Interviewer: The target is small ribosomal subunit protein bS6 from the PVC group, possibly one domain of it: MRRYEAMVIFPGEMDTEQLNAAVEAVRKEVEAAGGTVDNVTRMGKRTFARILQSPRKLAEGYYVLYELRLDPAKVDALRGRLALRDEVYRVQIVRIEEREQAAGSVRSKDEPGEAVGAEADKR

The starting nanobody is: QVQLQESGGGLVQPGGSLRLSCTASESSALIYVMGWYRQISGKERELVARIILESGNPDYSDSVKGRFTITRDNTKNTVYLQMNSLKRGDTAVYYCNARIVDDFTTEDIWGQGTQVTVSS

The two are predicted to dock like this:
Amino acid sequence: MRRYEAMVIFPGEMDTEQLNAAVEAVRKEVEAAGGTVDNVTRMGKRTFARILQSPRKLAEGYYVLYELRLDPAKVDALRGRLALRDEVYRVQIVRIEEREQAAGSVRSKDEPGEAVGAEADKR
Amino acid sequence: QVQLQESGGGLVQPGGSLRLSCTASESSALIYVMGWYRQISGKERELVARIILESGNPDYSDSVKGRFTITRDNTKNTVYLQMNSLKRGDTAVYYCNARIVDDFTTEDIWGQGTQVTVSS
Repeated sequence: MRRYEAMVIFPGEMDTEQLNAAVEAVRKEVEAAGGTVDNVTRMGKRTFARILQSPRKLAEGYYVLYELRLDPAKVDALRGRLALRDEVYRVQIVRIEEREQAAGSVRSKDEPGEAVGAEADKR
Repeated sequence: QVQLQESGGGLVQPGGSLRLSCTASESSALIYVMGWYRQISGKERELVARIILESGNPDYSDSVKGRFTITRDNTKNTVYLQMNSLKRGDTAVYYCNARIVDDFTTEDIWGQGTQVTVSS
């Protein structure tokens, strides 16, 4: 079990009841994957800078942060299940690094369990 | 891109106190957690403290719990690390870290590092 953050974006057009149900559905997906949700923080509705490139041309999304514990082997499956849900616009799962590995390592931000340092690629 | 401005390091005696600060530049990206890692000479960089900016919920490593306090001032995009009861083992370079979302991409942003030296 390792600690992760999942940033989940829901469509900004949802009403309160839809959003509450969607937030809980994601929690249940984490639990179904054998994980534990330690905290859920709603970051509020935000306007996208790149609206014209978003699916359905959504202007806004609700950003919700999940702090969770999960077996690293289950993270890709969880990400896939969340991404397939109609109410999940975007999901990103990143590890909370307790220790960082040697400088020079570069990994996708979608990769579970990777240590990321200030020495990340300069692209 | 988000840039981090750090301050507050220095030399202090064992048992003393220091306060670090870290300010994130203005950006359209959502900065959702900020904190510090430290690198003790000869060791891997390790988490010290983090705070979720929206909730104010902090997280501490066991080695600093009860001695260090992380707080935020969201009006200034700034976090503070109050370090009390400092020990020689706290000597390290302290790096501010911010985790951000730029529309849809999560990134880690790092400061330049601040030396803290605890010495008699």

With each chain numbered sequentially, how does it sit?

Designer: Its CDR loops cover the target's strands around Met7, Met43 and Leu65, while its framework pairs backbones with the target's Glu98 and Glu100. Every structure and outcome here is a model's prediction, untested by experiment.

Interviewer: What does asparagine in place of Asp108, in CDR3, do?

Designer: It ranks higher and becomes the template. Aspartate rests against target Val116, whereas asparagine has no steady partner. The gain may be indirect, since the pose shifts and binder Thr106 moves onto target Met7 and Gln92.

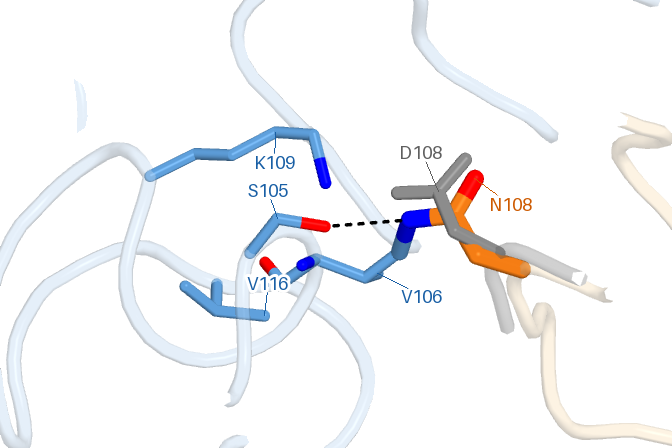
Asparagine in place of Asp108 near target Val116, with the old side chain gray, the new orange and target residues blue. Here and below, any dashes link polar atoms that lie close in one sampled model; the text counts only contacts that most of the models share.

Interviewer: And glutamine in place of Phe104, also in CDR3?

Designer: The ranking holds about level, so the template stays. The ring's packing against target Phe48, Tyr89 and Arg90 goes, but glutamine meets target Arg50, and new backbone hydrogen bonds to target Arg90 may compensate.

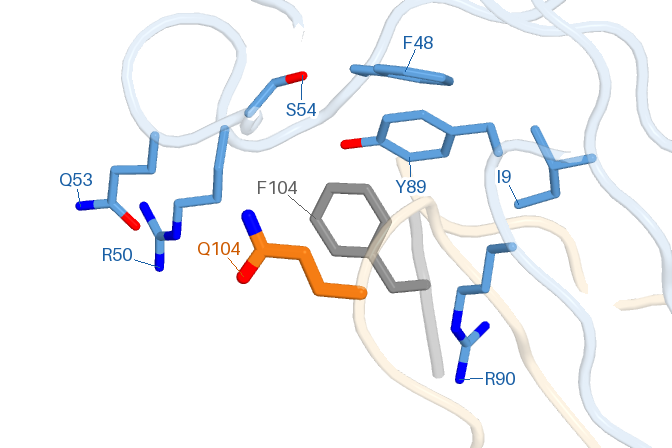
Glutamine in place of Phe104, with target Phe48, Tyr89 and Arg90.

Interviewer: How about tyrosine in place of CDR1's Leu30, with proline in place of CDR3's Thr106?

Designer: The modelled interaction gets much weaker. Tyrosine keeps leucine's partners and adds a hydrogen bond to target Arg46, but proline forfeits threonine's bonds to target Gln92. A framework backbone bond to target Glu98 also breaks. Neither change can be blamed alone.

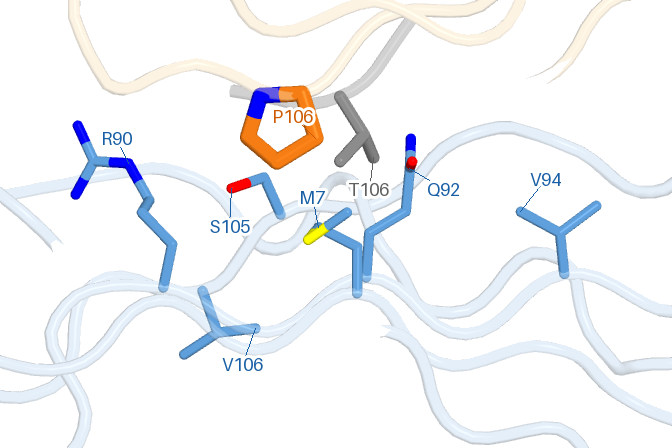
Proline in place of Thr106, with target Met7, Gln92 and Val94.

Interviewer: What about isoleucine in place of Thr105?

Designer: That ranks lower. Both side chains only graze target Gln92, so local contacts explain little, although neighbouring Thr106 loses its hold on target Met7.

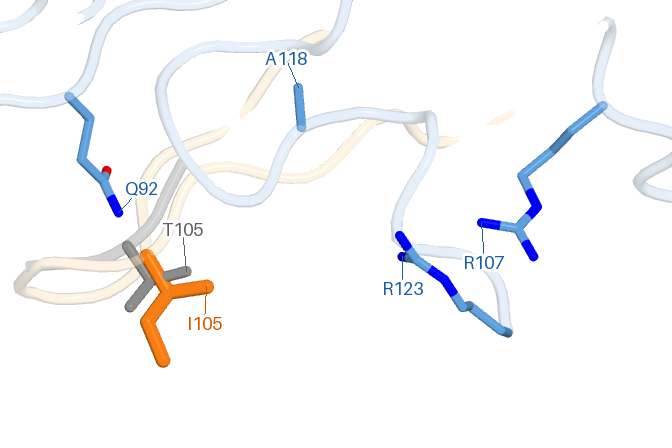
Isoleucine in place of Thr105, near target Gln92.

Interviewer: Next come glutamine in place of Glu54, asparagine in place of Ser55, arginine in place of Asn57 and methionine in place of Val101.

Designer: This is expected to be a stronger binder and becomes the template. In CDR2, Gln54 stays against target Thr41 and Met43, while two marginal positions engage: Asn55 hydrogen-bonds to target Thr41, and Arg57 forms a salt bridge with target Glu67. In CDR3, the longer Met101 reaches target Met7 and Gln92 as well as Tyr63. Any of these could contribute.

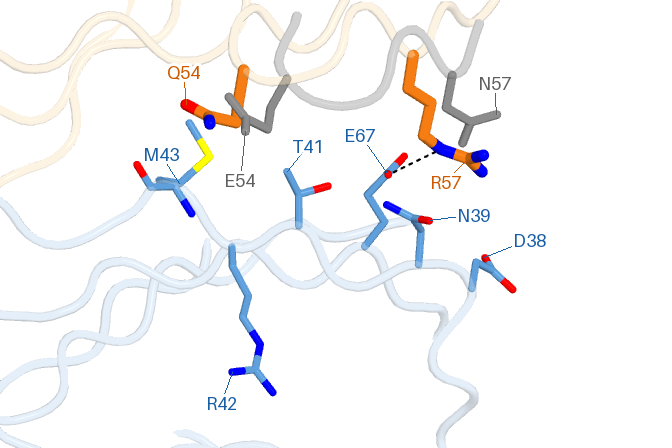
Glutamine in place of Glu54 and arginine in place of Asn57, with target Thr41, Met43 and Glu67.

Interviewer: What follows from arginine in place of Leu30 and glutamate in place of Arg57?

Designer: It is far less likely to bind, by the model, which cannot place it reliably. Repulsion is a plausible cause, since the changes would put positive charge by target Arg46 and negative charge by target Glu67.

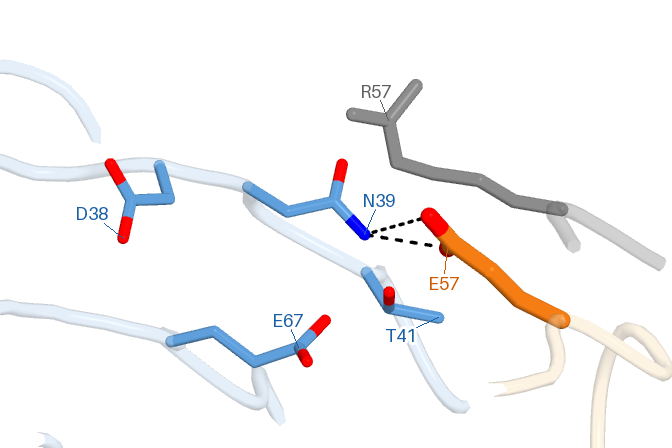
Glutamate in place of Arg57, with target Asn39 and Glu67.

Interviewer: And tyrosine in place of Leu30 with proline in place of Thr106, on this template?

Designer: Now the pair ranks higher and is carried forward. Tyr30 adds target Met43 to leucine's Arg46 and Tyr63, and Pro106 adds target Gln92 to threonine's Val94. Here threonine has no hydrogen bonds to Gln92 to surrender, which may explain the reversal.

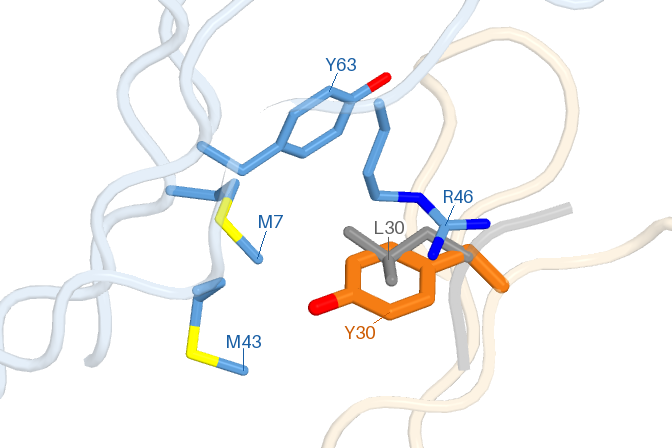
Tyrosine in place of Leu30, with target Met43, Arg46 and Tyr63.

Interviewer: Take phenylalanine in place of Tyr30, asparagine in place of Arg57, valine in place of Ile100 and tryptophan in place of Met101.

Designer: The ranking drops sharply. Phe30 keeps the same partners, and position 100 stays out of steady contact. Asn57 gives up the salt bridge to target Glu67. Trp101 reaches further, to target Ile9 and Tyr63, but its bulk may displace binder Phe104 from Ile9.

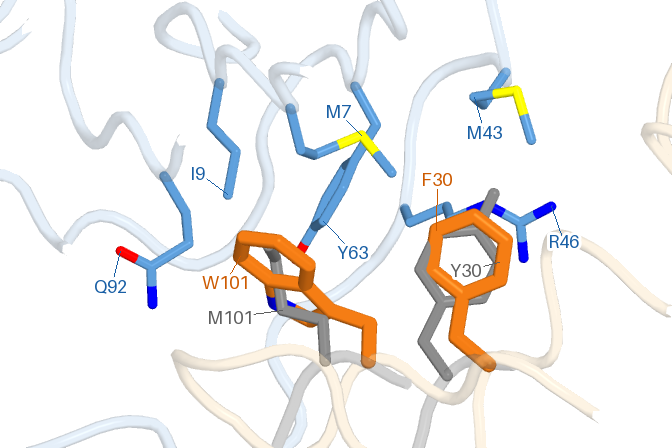
Phenylalanine in place of Tyr30 and tryptophan in place of Met101, with target Met7, Ile9 and Tyr63.

Interviewer: What does aspartate in place of the binder's Arg99 do?

Designer: The modelled interaction is about as strong, and the template stands. Arginine's salt bridge with target Glu5 becomes a like-charge encounter, but in a shifted pose aspartate pairs with the target's own Arg99, perhaps offsetting the cost.

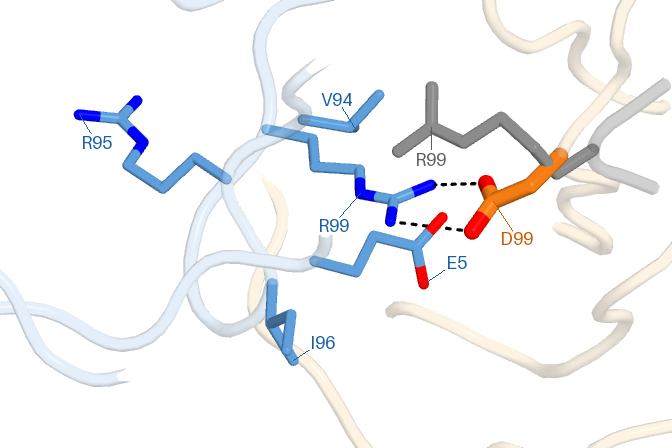
Aspartate in place of binder Arg99, with target Glu5 and Arg99.

Interviewer: And phenylalanine in place of Tyr32, with tyrosine in place of Arg99?

Designer: A much weaker binder is expected. CDR1's Phe32 leaves target Leu65 for Met43, Arg46 and Tyr63. Tyr99 lies against target Met7 and Val94, with no salt bridge to replace the one to Glu5. The extra packing apparently cannot make up for the losses.

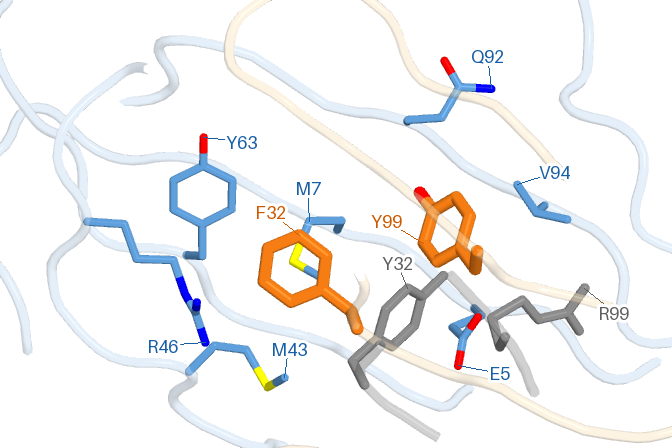
Phenylalanine in place of Tyr32 and tyrosine in place of Arg99, with target Glu5, Met7 and Val94.

Interviewer: Consider leucine in place of Tyr30, isoleucine in place of Val33, glutamate in place of Gln54 and aspartate in place of Asn108.

Designer: Together they rank lower. Three restore starting residues, and Ile33, like valine, just brushes the target. All four positions keep much the same contacts, so the cause is unclear.

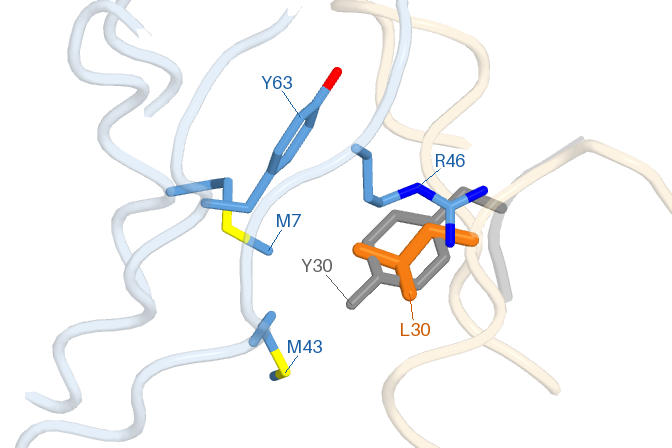
Leucine in place of Tyr30, with target Met43, Arg46 and Tyr63.

Interviewer: What of aspartate in place of Tyr32 and glycine in place of Arg57?

Designer: Binding becomes far less likely, by the model, and no dependable pose emerges. Aspartate would swap a ring on target Met7 and Leu65 for a charge near acidic Glu5, and glycine cannot bridge to target Glu67.

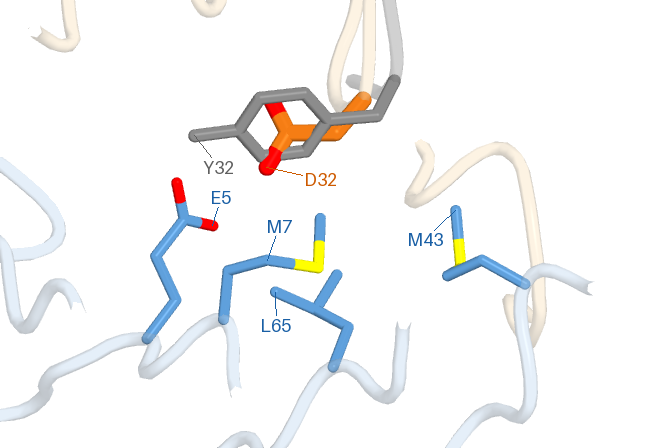
Aspartate in place of Tyr32, laid onto the template's pose, with target Glu5, Met7 and Leu65.

Interviewer: And leucine in place of Tyr32, alone?

Designer: It ranks far lower. Leucine keeps target Met7 but trades Leu65 for Met43, and framework bonds to target Glu97 and Glu100 are lost as the pose moves. Being hydrophobic seems insufficient here.

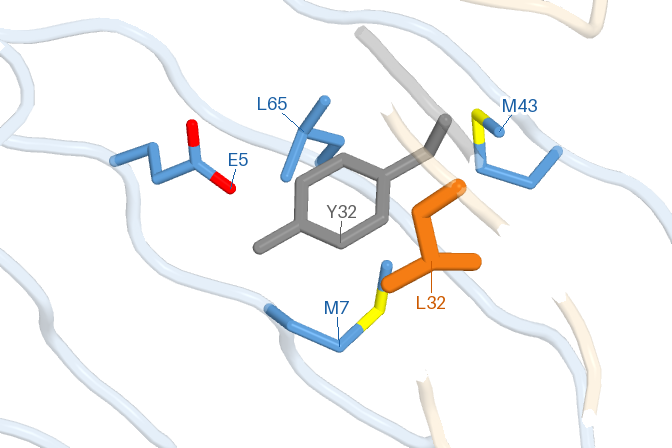
Leucine in place of Tyr32, with target Met7, Met43 and Leu65.

Interviewer: How does valine in place of Tyr30 fare, with phenylalanine in place of CDR2's Arg50?

Designer: The modelled interaction weakens greatly. The shorter valine misses target Met43. Phenylalanine still meets target Ile96 and removes a like charge near Arg3, but sacrifices the salt bridge to Glu5. Either loss could matter.

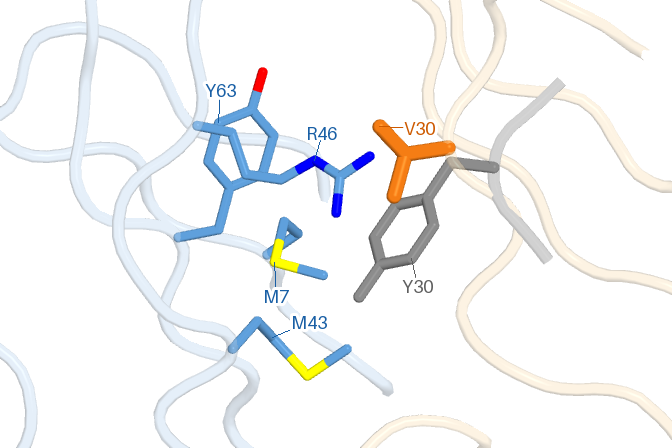
Valine in place of Tyr30, with target Met43, Arg46 and Tyr63.

Interviewer: Suppose CDR3 takes glutamate in place of Arg99, tryptophan in place of Phe104, methionine in place of Thr105 and tyrosine in place of Pro106.

Designer: That is expected to be a far weaker binder. Glu99 faces target Glu5 without the compensating salt bridge aspartate finds. Trp104 leaves target Ile9 and spreads toward Gln53 and Pro55, Met105 hardly engages, and Tyr106 keeps proline's partners. The separate effects are unresolved.

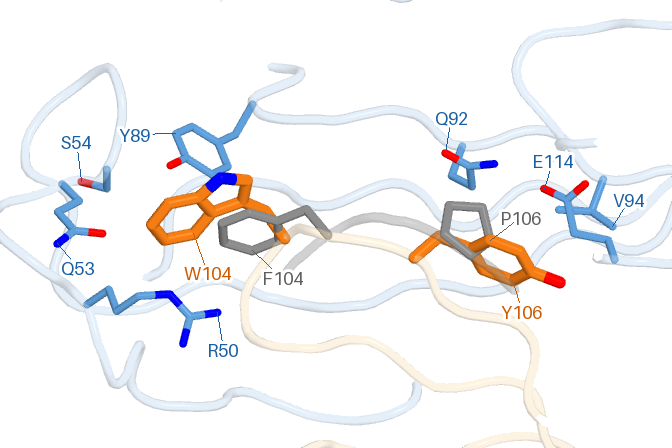
Tryptophan in place of Phe104 and tyrosine in place of Pro106, with target Tyr89, Gln92 and Val94.

Interviewer: And glycine in place of Tyr30?

Designer: The design falls far down the ranking. Packing on target Met43 and Tyr63 vanishes, leaving a glancing touch on Arg46, and framework bonds to target Glu97 and Glu98 break. A side chain here probably helps seat the nanobody.

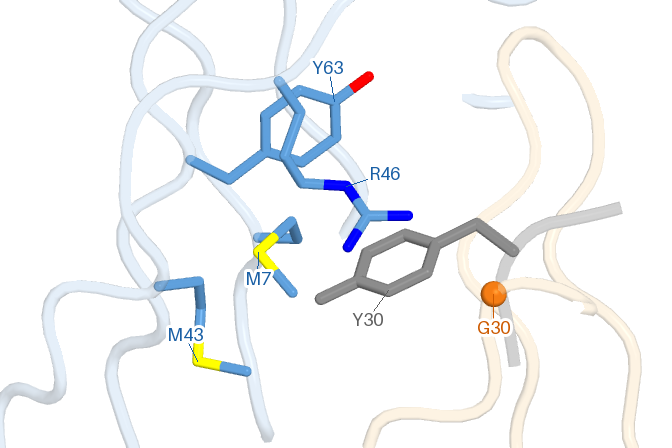
Glycine in place of Tyr30, with target Met43, Arg46 and Tyr63.

Interviewer: Which design comes out best?

Designer: The template from step seven, which ranks far above the start and has a confidently predicted interface. It carries Tyr30, Gln54, Asn55, Arg57, Met101, Pro106 and Asn108: QVQLQESGGGLVQPGGSLRLSCTASESSAYIYVMGWYRQISGKERELVARIILQNGRPDYSDSVKGRFTITRDNTKNTVYLQMNSLKRGDTAVYYCNARIMDDFTPENIWGQGTQVTVSS

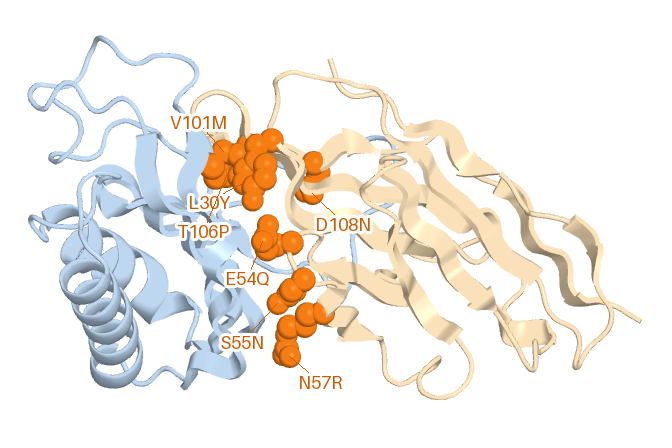
The final complex, with the target pale blue, the binder pale orange and side chains differing from the start as orange spheres.

Interviewer: So what does this target want?

Designer: The predictions favor a large side chain at binder position 30, here tyrosine, over target Met43, Arg46 and Tyr63, and tyrosine at 32 over target Met7 and Leu65. The best design adds binder Arg50 and Arg57 opposite target Glu5 and Glu67, Met101 on target Met7, and framework bonds along target Glu97 to Glu100, though these contributions are not isolated. Pro106 suits only the later template, while position 99 tolerates aspartate and 104 glutamine. The model disfavors stripping position 30 or replacing Tyr32, and combinations that remove Arg50 or Arg57, or crowd CDR3 with larger rings, all rank much lower.